Biochemist: How does an antibody grip a surface where exposed aromatic and aliphatic side chains lie among glutamates and lysines? It has to cover the greasy parts without stranding a charge. That is the problem on MG376, an uncharacterized protein from Mycoplasma genitalium.

The target sequence is MLNCVFLEGEIESTKWSHKKTGFLVTIKQKRLFGERSFTDFFVFYANGQLAFELEAYTQKFKTISIEGILRTYLEKRSGIWKTTIEVVKIMKPNSKVMIDYQES

The starting antibody Fv is VH: EVQLLESGGGLVQPGGSLRLSCAASGFTLENYTISWVRQAPGKGLEWVSSIIVLVGTAYYADSVKGRFTISRDNSKNTLYLQMNSLRAEDTAVYYCARLVSSSFYGYDESPVWGQGTTVTVSS VL: QAVLTQPASLSASPGASASLTCTLRSGISVGDYSIYWYQQKPGSPPQYLLRYKSDSDKQQGSGVPSRFSGSKDASANAGILLISGLQSEDEADYYCMIFHNRSDVFGGGTKLTVL

In silico complex, binder last:
């Protein structure tokens, strides 16, 4: 099944989960629509070794590009399904994946 | 073919220094976390140090903190382990290895071990 | 206080099965970790065998026979390497490893004797 997310943005904030099992990163993207400016905020996370690599990366760089997958969980308090982004890998700046899709 | 090759081992007196090299072929070190692991004669495997190569962040076992420094030369696809203030208990075969799946540009790849280089600290 | 504990030695007959254990200390749960297994013969570097986290999240090393398999015993807080149909070439040292607290943590190793 196809499930893939590519995101790039300026790192806004980071935190460890309360159990220190997951590392969360919030990025922002600014986009213009006519004369209006919108800022989107996206949160993604990693567990295990990738969490520590993500932490180290965000301490040294201002922007980040990731490949991730969408995950869901049921929030017990609300009964609402929530969507999250799990990081699969941290991409090099100026990833060639974006260049390859320009032609099609 | 994916390979790691250590070099620079030898005989050194206590308090001396030695620099080990780990050269990679068949893959780009910059995309991975690479570890140094040592094995004393007749003993088990002991983790020494790791580096997240892309960002240059390194971690060390308590037994070597302050004495050993891991570094990289991405243009040569090579890592180094600078070992200072060597002690008899540092005598071991030293391996460089890619042990855990990389999160940078690679995906769930198998561990790779080098052949090892022998360090003997003796007077 | 060791993070991972393995029995120092184990013996088994050719054709039998050996079950090698890798026990995590109290305070950490085997369910949270991928358990890596390595084989080492005298004079050689370790060789990767397999990784096991769950039945849906595991990996066999290239060229490693299917008679090598991983599992977990949650009640014992342990990873398990099962070797079935033991052959004389399976006589070796076996190490488990986990990634824990920014480090690659190894067990003390088990010497498997086939006799």
């Amino acid at each position: 099944m196809l499930n893939c997310v590519f995101l790039e943005g300026e790192i806004e904030s980071t935190k460890w989960s309360h159990k220190k099992t997951g590392f969360l990163v919030t990025i922002k993207q600014k986009r213009l629509f006519g004369e209006r400016s919108f800022t989107d905020f996206f949160v993604f996370y990693a567990n295990g070794q990738l969490a520590f690599e993500l932490e180290a990366y965000t301490q040294k760089f201002k922007t980040i590009s990731i490949e991730g997958i969408l995950r869901t969980y049921l929030e017990k308090r609300s009964g609402i399904w929530k969507t999250t982004i799990e990081v699969v890998k941290i991409m090099k700046p100026n990833s060639k994946v974006m260049i390859d899709y320009q032609e099609s | 073919e994916v390979q790691l090759l250590e070099s620079g081992g030898g005989l050194v007196q206590p308090g001396g220094s030695l620099r080990l090299s780990c050269a990679a072929s068949g893959f780009t070190l910059e995309n991975y976390t690479i570890s140094w692991v040592r094995q004393a004669p007749g003993k088990g495997l002991e983790w020494v140090s790791s580096i997240i190569v892309l960002v240059g962040t390194a971690y060390y076992a308590d037994s070597v903190k302050g004495r050993f420094t891991i570094s990289r030369d991405n243009s040569k696809n090579t890592l180094y382990l600078q070992m200072n203030s060597l002690r008899a208990e540092d005598t071991a075969v030293y391996y460089c290895a890619r042990l855990v799946s990389s999160s940078f540009y690679g995906y769930d790849e198998s561990p790779v071990w080098g052949q090892g280089t022998t360090v003997t600290v003796s007077s | 206080q060791a993070v991972l504990t393995q029995p120092a030695s184990l013996s088994a007959s050719p054709g039998a099965s050996a079950s090698l254990t890798c026990t995590l200390r109290s305070g950490i749960s085997v369910g949270d970790y991928s358990i890596y297994w390595y084989q080492q013969k005298p004079g050689s570097p370790p060789q990767y065998l397999l990784r096991y986290k769950s039945d849906s999240d595991k990996q066999q090393g290239s060229g490693v026979p299917s008679r090598f398999s991983g599992s977990k015993d949650a009640s014992a807080n342990a990873g398990i390497l099962l070797i079935s149909g033991l052959q004389s070439e399976d006589e070796a040292d076996y190490y488990c490893m986990i990634f824990h607290n920014r480090s690659d943590v190894f067990g003390g190793g088990t010497k498997l004797t086939v006799l």

Structural biologist: Every structure and outcome here reflects a prediction of the interface, with nothing measured at the bench. Numbering is sequential along each chain.

At the start, heavy-chain CDR-H2 lies against a target helix, with Ile52, Leu54, Val55 and Thr57 covering target Glu53, Ala56, Tyr57 and Lys60. Heavy-chain Thr33 hydrogen-bonds to target Gln49 and Glu53, while CDR-H3 reaches the strand residues Val88 and Ile90. Light-chain Phe99 and Arg102 both rest on target Phe52.

Biochemist: What does light-chain Ser103 to Ala do?

Structural biologist: It ranks about level with the start, which remains the working design. Neither side chain at this CDR-L3 position holds a contact with the target, so the hydroxyl appears dispensable.

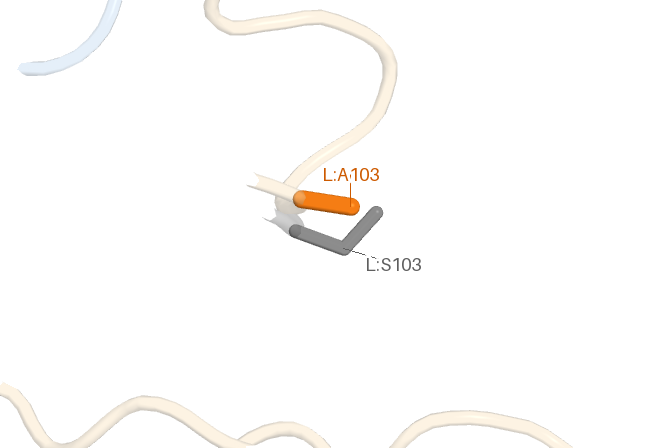
Light-chain Ser103 to Ala, with the old side chain gray and the new one orange; target residues, blue in close-ups, are too distant to appear here. Each close-up shows one of several predicted models, with close polar atoms joined by dashes; some don't hold up in repeat predictions, and the text doesn't count them.

Biochemist: What about heavy-chain Tyr59 to Val and Tyr105 to Leu, with light-chain Arg102 to Thr?

Structural biologist: That mutant scores far below the working design. It gives up heavy-chain Tyr105, which lies against target Lys92, and light-chain Arg102, which forms a salt bridge with target Glu55. Heavy-chain Tyr59 only grazes target Phe52. The first two losses look costlier, but the mutant cannot be placed reliably and no mutation is isolated.

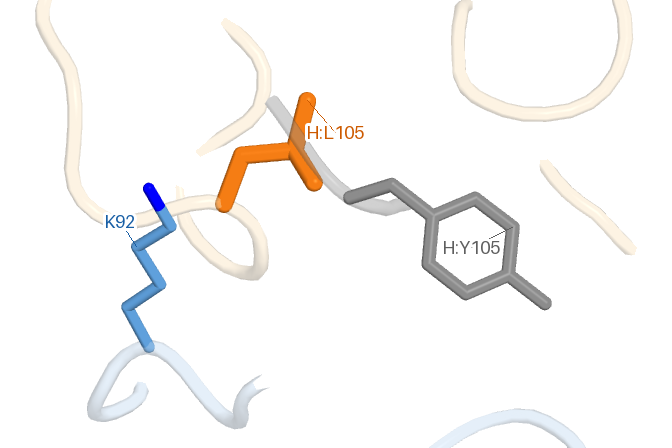
Heavy-chain Tyr105 to Leu beside target Lys92, with the old binder overlaid on the new pose.

Biochemist: And heavy-chain Val100 to Pro?

Structural biologist: Computed binding goes down. This CDR-H3 valine touches target Gln49, and with proline the binding mode becomes uncertain. Proline restricts the backbone and removes an amide hydrogen, which may not suit the loop in this sequence context.

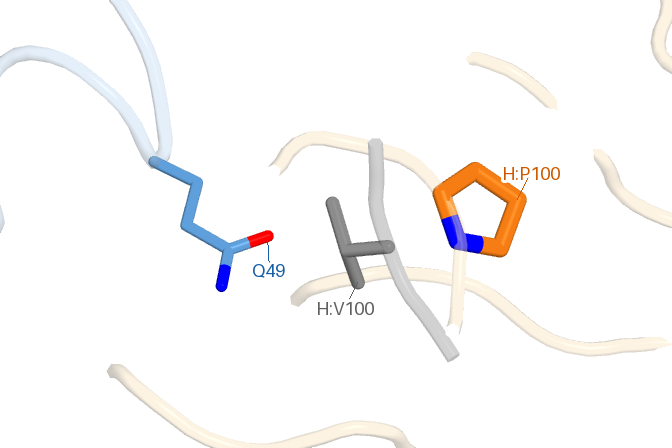
Heavy-chain Val100 to Pro beside target Gln49.

Biochemist: How does heavy-chain Gly106 to Ser fare?

Structural biologist: Predicted affinity is essentially unchanged, so glycine stays. It only brushes target Lys89, and serine finds no lasting partner. CDR-H3 seems to have room for a small side chain here.

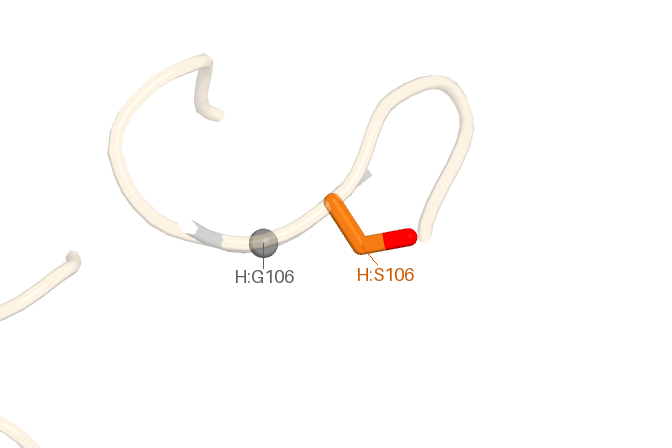
Heavy-chain Gly106 to Ser, with no target residue near enough to draw.

Biochemist: Suppose heavy-chain Phe104 goes to Tyr and Gly106 to Gln?

Structural biologist: The pair ranks far worse. Phe104 sits against target Glu53 and Ile90, and the mutant has no dependable pose. The added hydroxyl may be hard to accommodate, or glutamine may crowd the loop; I cannot separate the two.

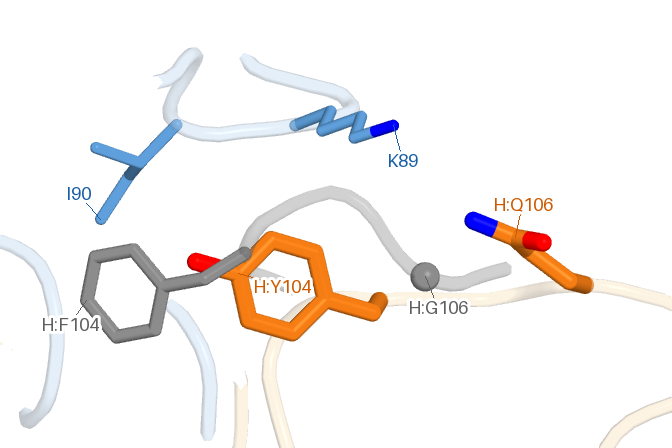
Heavy-chain Phe104 to Tyr and Gly106 to Gln near target Lys89 and Ile90, with the old binder overlaid on the new pose.

Biochemist: What comes of heavy-chain Leu54 to Tyr and Gly56 to Tyr, plus light-chain Phe99 to Leu?

Structural biologist: Computed binding holds steady, and none is kept. Heavy-chain Tyr54 leaves target Tyr57 for Lys92, Pro93 and Met98, while heavy-chain Tyr56 reaches target Gln102 and makes a backbone hydrogen bond to Lys60. Light-chain Leu99 covers target Gly48, Gln49 and Phe52 as phenylalanine does, suggesting that this packing needs no ring. Contacts with target Phe61 and Val88 are lost, perhaps offsetting the gains.

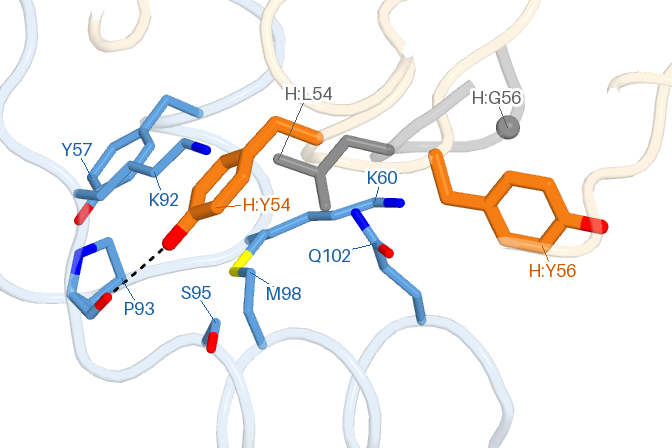
Heavy-chain Leu54 to Tyr and Gly56 to Tyr among target Tyr57, Lys60, Lys92, Pro93, Met98 and Gln102.

Biochemist: And heavy-chain Val100 to Pro and Phe104 to Arg, with light-chain Ser103 to Ala?

Structural biologist: This mutant slightly outperforms the start in silico and becomes the working design. Heavy-chain Pro100 lets go of target Gln49, and Arg104 only skims target Leu50, Glu53 and Val88. Heavy-chain Leu54 gains target Ile90 and Lys92, while heavy-chain Tyr105 loses Lys92. Since proline alone is unfavorable and alanine alone neutral, arginine may change what the loop tolerates, though its contacts do not explain the gain.

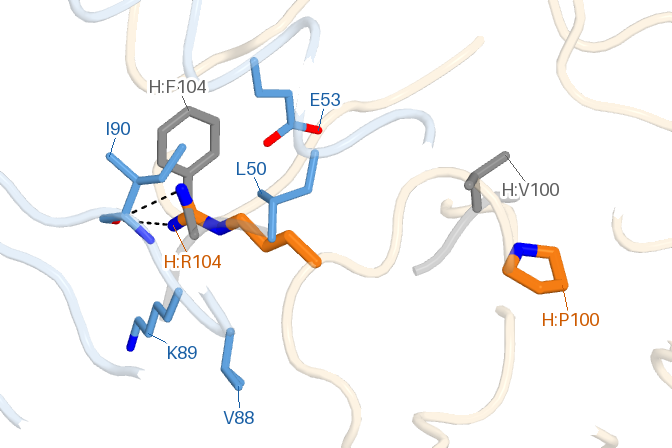
Heavy-chain Phe104 to Arg and Val100 to Pro near target Leu50, Glu53, Val88 and Ile90, with the old binder overlaid on the new pose.

Biochemist: From there, what about heavy-chain Pro100 to Val and Arg104 to Leu?

Structural biologist: It probably ranks worse and is set aside. Val100 regains target Gln49, and Leu104 meets target Ile90 through packing and a backbone hydrogen bond. But the binder shifts, heavy-chain Thr33 loses its bond to Gln49, and heavy-chain Leu54 leaves Ile90 and Lys92. The local gains may cost more elsewhere.

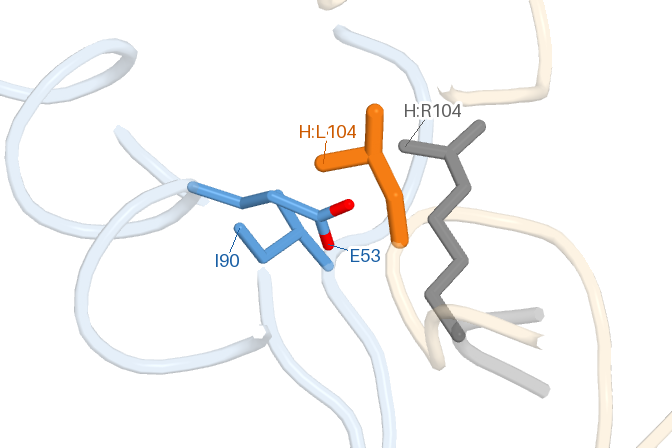
Heavy-chain Arg104 to Leu near target Glu53 and Ile90, with the old binder overlaid on the new pose.

Biochemist: What does heavy-chain Tyr107 to Arg do?

Structural biologist: It is expected to enhance affinity, and it joins the working design. The CDR-H3 tyrosine hydrogen-bonds to target Glu67 and rests on Val88, whereas arginine has no persistent partner. Longer-range attraction to target glutamates is conceivable, but direct contacts offer no explanation.

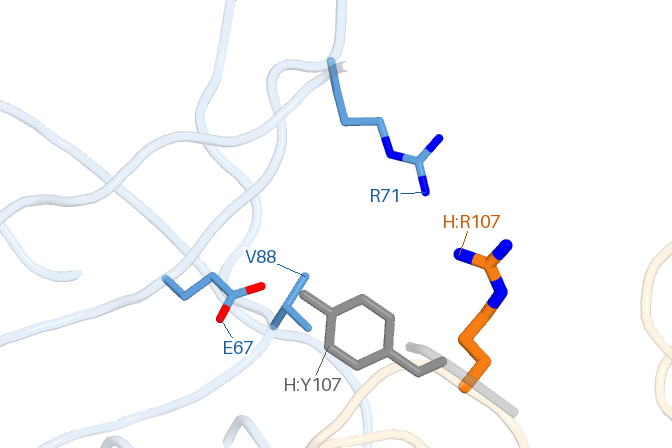
Heavy-chain Tyr107 to Arg with target Glu67, Arg71 and Val88.

Biochemist: How about heavy-chain Ile52 to Lys, Val55 to Tyr and Gly56 to Tyr?

Structural biologist: Computed binding goes down sharply, with no trustworthy pose. Ile52 normally lies on target Glu53, and Val55 fits against target Ala56, Tyr57 and Lys60, which Gly56 just brushes. Burying a lysine or enlarging the valine could spoil that fit. Heavy-chain Tyr56 is tolerated in an earlier combination, so I suspect it less.

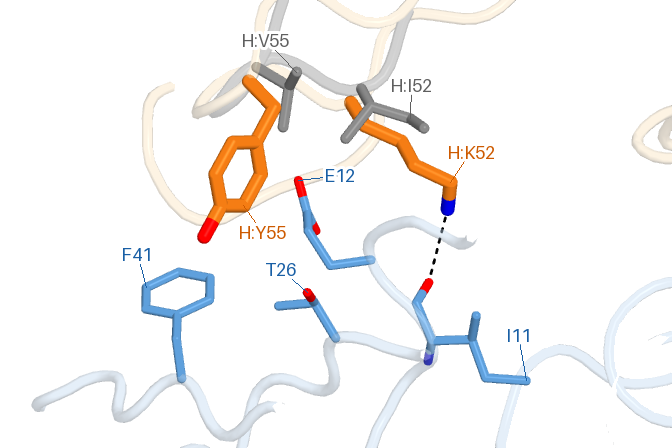
Heavy-chain Val55 to Tyr and Ile52 to Lys near target Ile11, Glu12, Thr26 and Phe41, with the old binder overlaid on the new pose.

Biochemist: And heavy-chain Ile34 to Met?

Structural biologist: It scores on a par with the working design and is not adopted. Neither residue at this CDR-H1 position engages the target. The pose moves, adding contacts with target Lys92 and Pro93 and shedding some with Lys60, apparently an even trade.

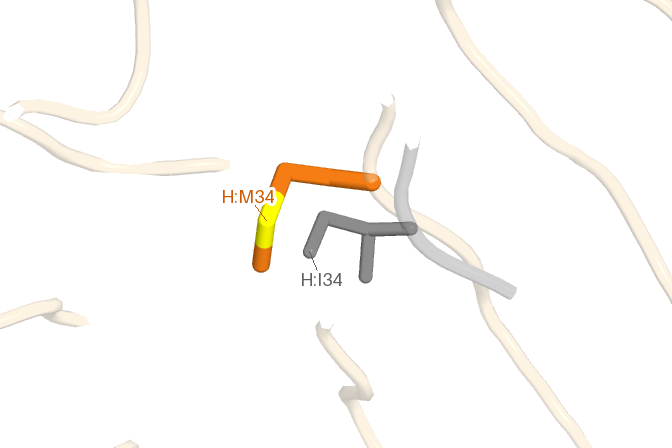
Heavy-chain Ile34 to Met, with no target residue within drawing range.

Biochemist: What if heavy-chain Ile34 to Met comes with Pro111 to Asp?

Structural biologist: Together they underperform badly in silico. Neither original residue has a stable target contact, and the mutant's placement is unresolved. Methionine alone is neutral, which implicates aspartate in this context or the pairing, possibly through the shape of CDR-H3.

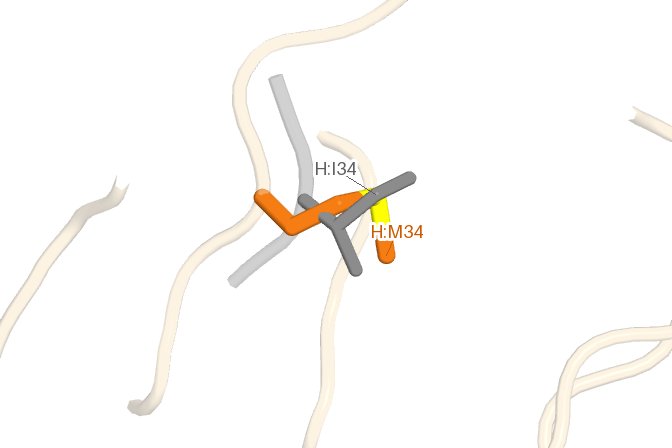
Heavy-chain Ile34 to Met in the double mutant, with no target residue close enough to show.

Biochemist: What happens with heavy-chain Ser110 to Thr?

Structural biologist: It probably scores below the working design, so serine stays. Neither residue holds on to the target, yet heavy-chain Val55 and Thr57 both lose target Ala56, while heavy-chain Ser102 gains bonds to the backbone of target Asn47 and Gly48. The branched side chain may act indirectly by nudging CDR-H3.

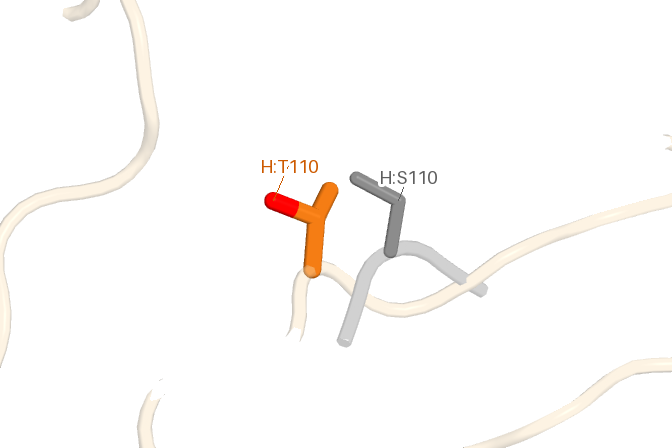
Heavy-chain Ser110 to Thr, with no target residue near enough to draw.

Biochemist: And heavy-chain Leu54 to Glu with Thr57 to Tyr?

Structural biologist: These are expected to reduce affinity. Glu54 does form a salt bridge with target Lys92 and a hydrogen bond with target Tyr57. However, heavy-chain position 57 trades target Ala56 and Lys60 for Phe52, the binder shifts, and light-chain Phe99 loses that same ring. The new polar bonds may not repay the disturbed packing and the cost of desolvating a carboxylate.

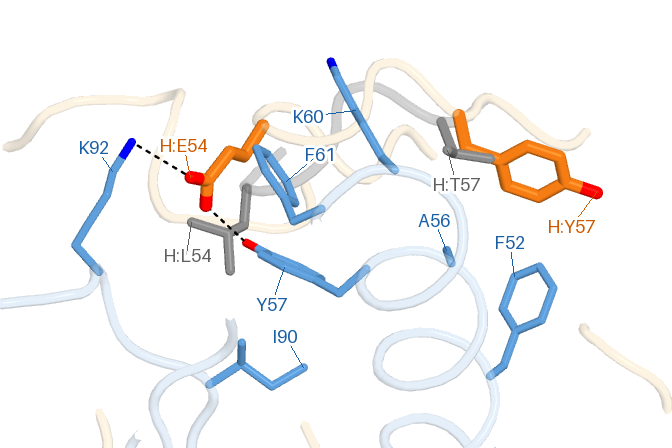
Heavy-chain Leu54 to Glu and Thr57 to Tyr among target Phe52, Ala56, Tyr57, Lys60 and Lys92.

Biochemist: What about heavy-chain Gly106 to Ser with Pro111 to Asp?

Structural biologist: Computed binding goes up greatly, and both enter the working design. Ser106 only grazes target Val88, and Asp111, like both old residues, has no regular partner. The pose shifts, however: heavy-chain Ser102 bonds to the backbone of target Asn47, and heavy-chain Thr33 swaps its hydrogen bond to Gln49 for packing. Serine alone is neutral in the starting design and aspartate fares poorly alongside Met34, so I infer a context-dependent reshaping of CDR-H3 and credit neither alone.

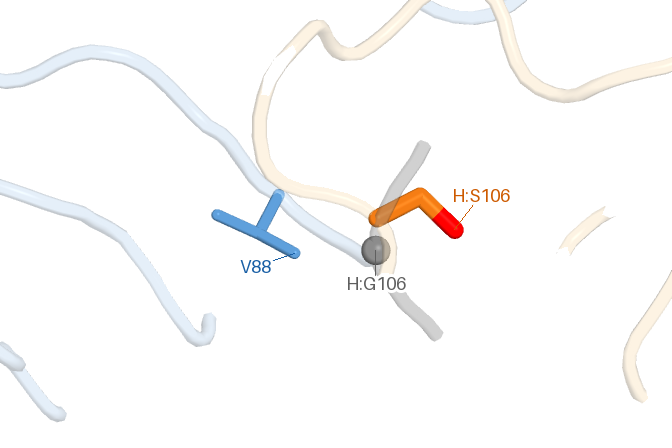
Heavy-chain Gly106 to Ser beside target Val88.

Biochemist: How does heavy-chain Gly56 to Asp compare?

Structural biologist: It ranks about the same, and glycine is retained. Glycine has no steady partner here, and aspartate reaches only the edge of target Lys60, without a salt bridge. A close approach between that lysine and heavy-chain Arg72 disappears, but so does its packing with heavy-chain Val55, so the effects may cancel.

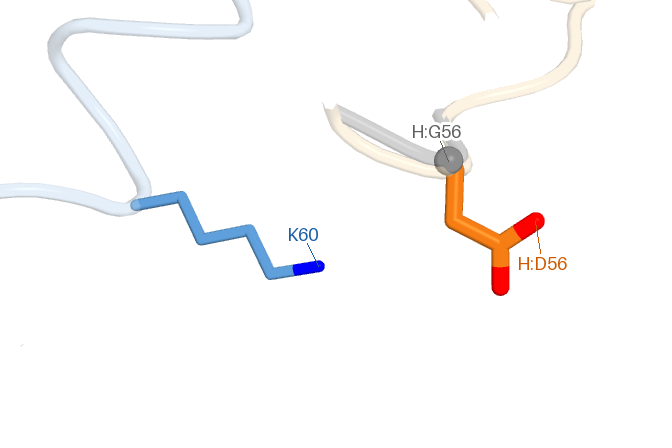
Heavy-chain Gly56 to Asp beside target Lys60.

Biochemist: Which design comes out best overall?

Structural biologist: The one carrying heavy-chain Val100 to Pro, Phe104 to Arg, Gly106 to Ser, Tyr107 to Arg and Pro111 to Asp, plus light-chain Ser103 to Ala. It ranks far better than the start, and its interface is predicted with confidence.

Its sequence is VH: EVQLLESGGGLVQPGGSLRLSCAASGFTLENYTISWVRQAPGKGLEWVSSIIVLVGTAYYADSVKGRFTISRDNSKNTLYLQMNSLRAEDTAVYYCARLPSSSRYSRDESDVWGQGTTVTVSS VL: QAVLTQPASLSASPGASASLTCTLRSGISVGDYSIYWYQQKPGSPPQYLLRYKSDSDKQQGSGVPSRFSGSKDASANAGILLISGLQSEDEADYYCMIFHNRADVFGGGTKLTVL

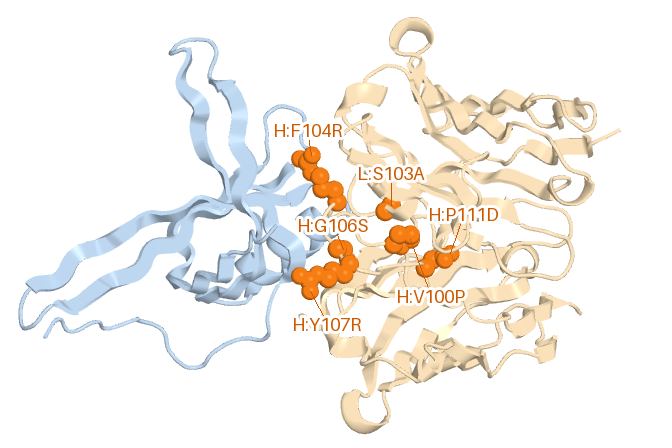
The final complex, with the target pale blue, the binder pale orange and side chains that differ from the start as orange spheres.

Biochemist: So what does this target want from a binder?

Structural biologist: On the helix, the predictions favor compact, mostly nonpolar side chains: heavy-chain Ile52, Leu54, Val55 and Thr57, with the Thr33 hydroxyl bonding to target Glu53. Target Phe52 is covered by a hydrophobic residue at light-chain 99 and by light-chain Arg102, which also pairs with target Glu55.

In CDR-H3, the favored arrangement has heavy-chain Ser102 bonding to the backbone of target Asn47, Gln49 and Leu50, and heavy-chain Ser103 on target Val88. Heavy-chain Arg104 pairs with target Glu86 despite nearby Arg71, and the ring of heavy-chain Tyr105 lies across target Ile69, Arg71 and Glu86. Elsewhere, acids meet lysines: heavy-chain Glu30 with target Lys92, and light-chain Asp32 with target Lys19.

The predictions disfavor combinations that put charge and bulk into the helix-facing CDR-H2 positions, or that remove heavy-chain Tyr105 and light-chain Arg102 together. Every predicted gain involves CDR-H3 mutations with little direct contact when introduced, so judge that loop as a whole: heavy-chain Pro100 and Asp111 are each favored in one combination and disfavored in another.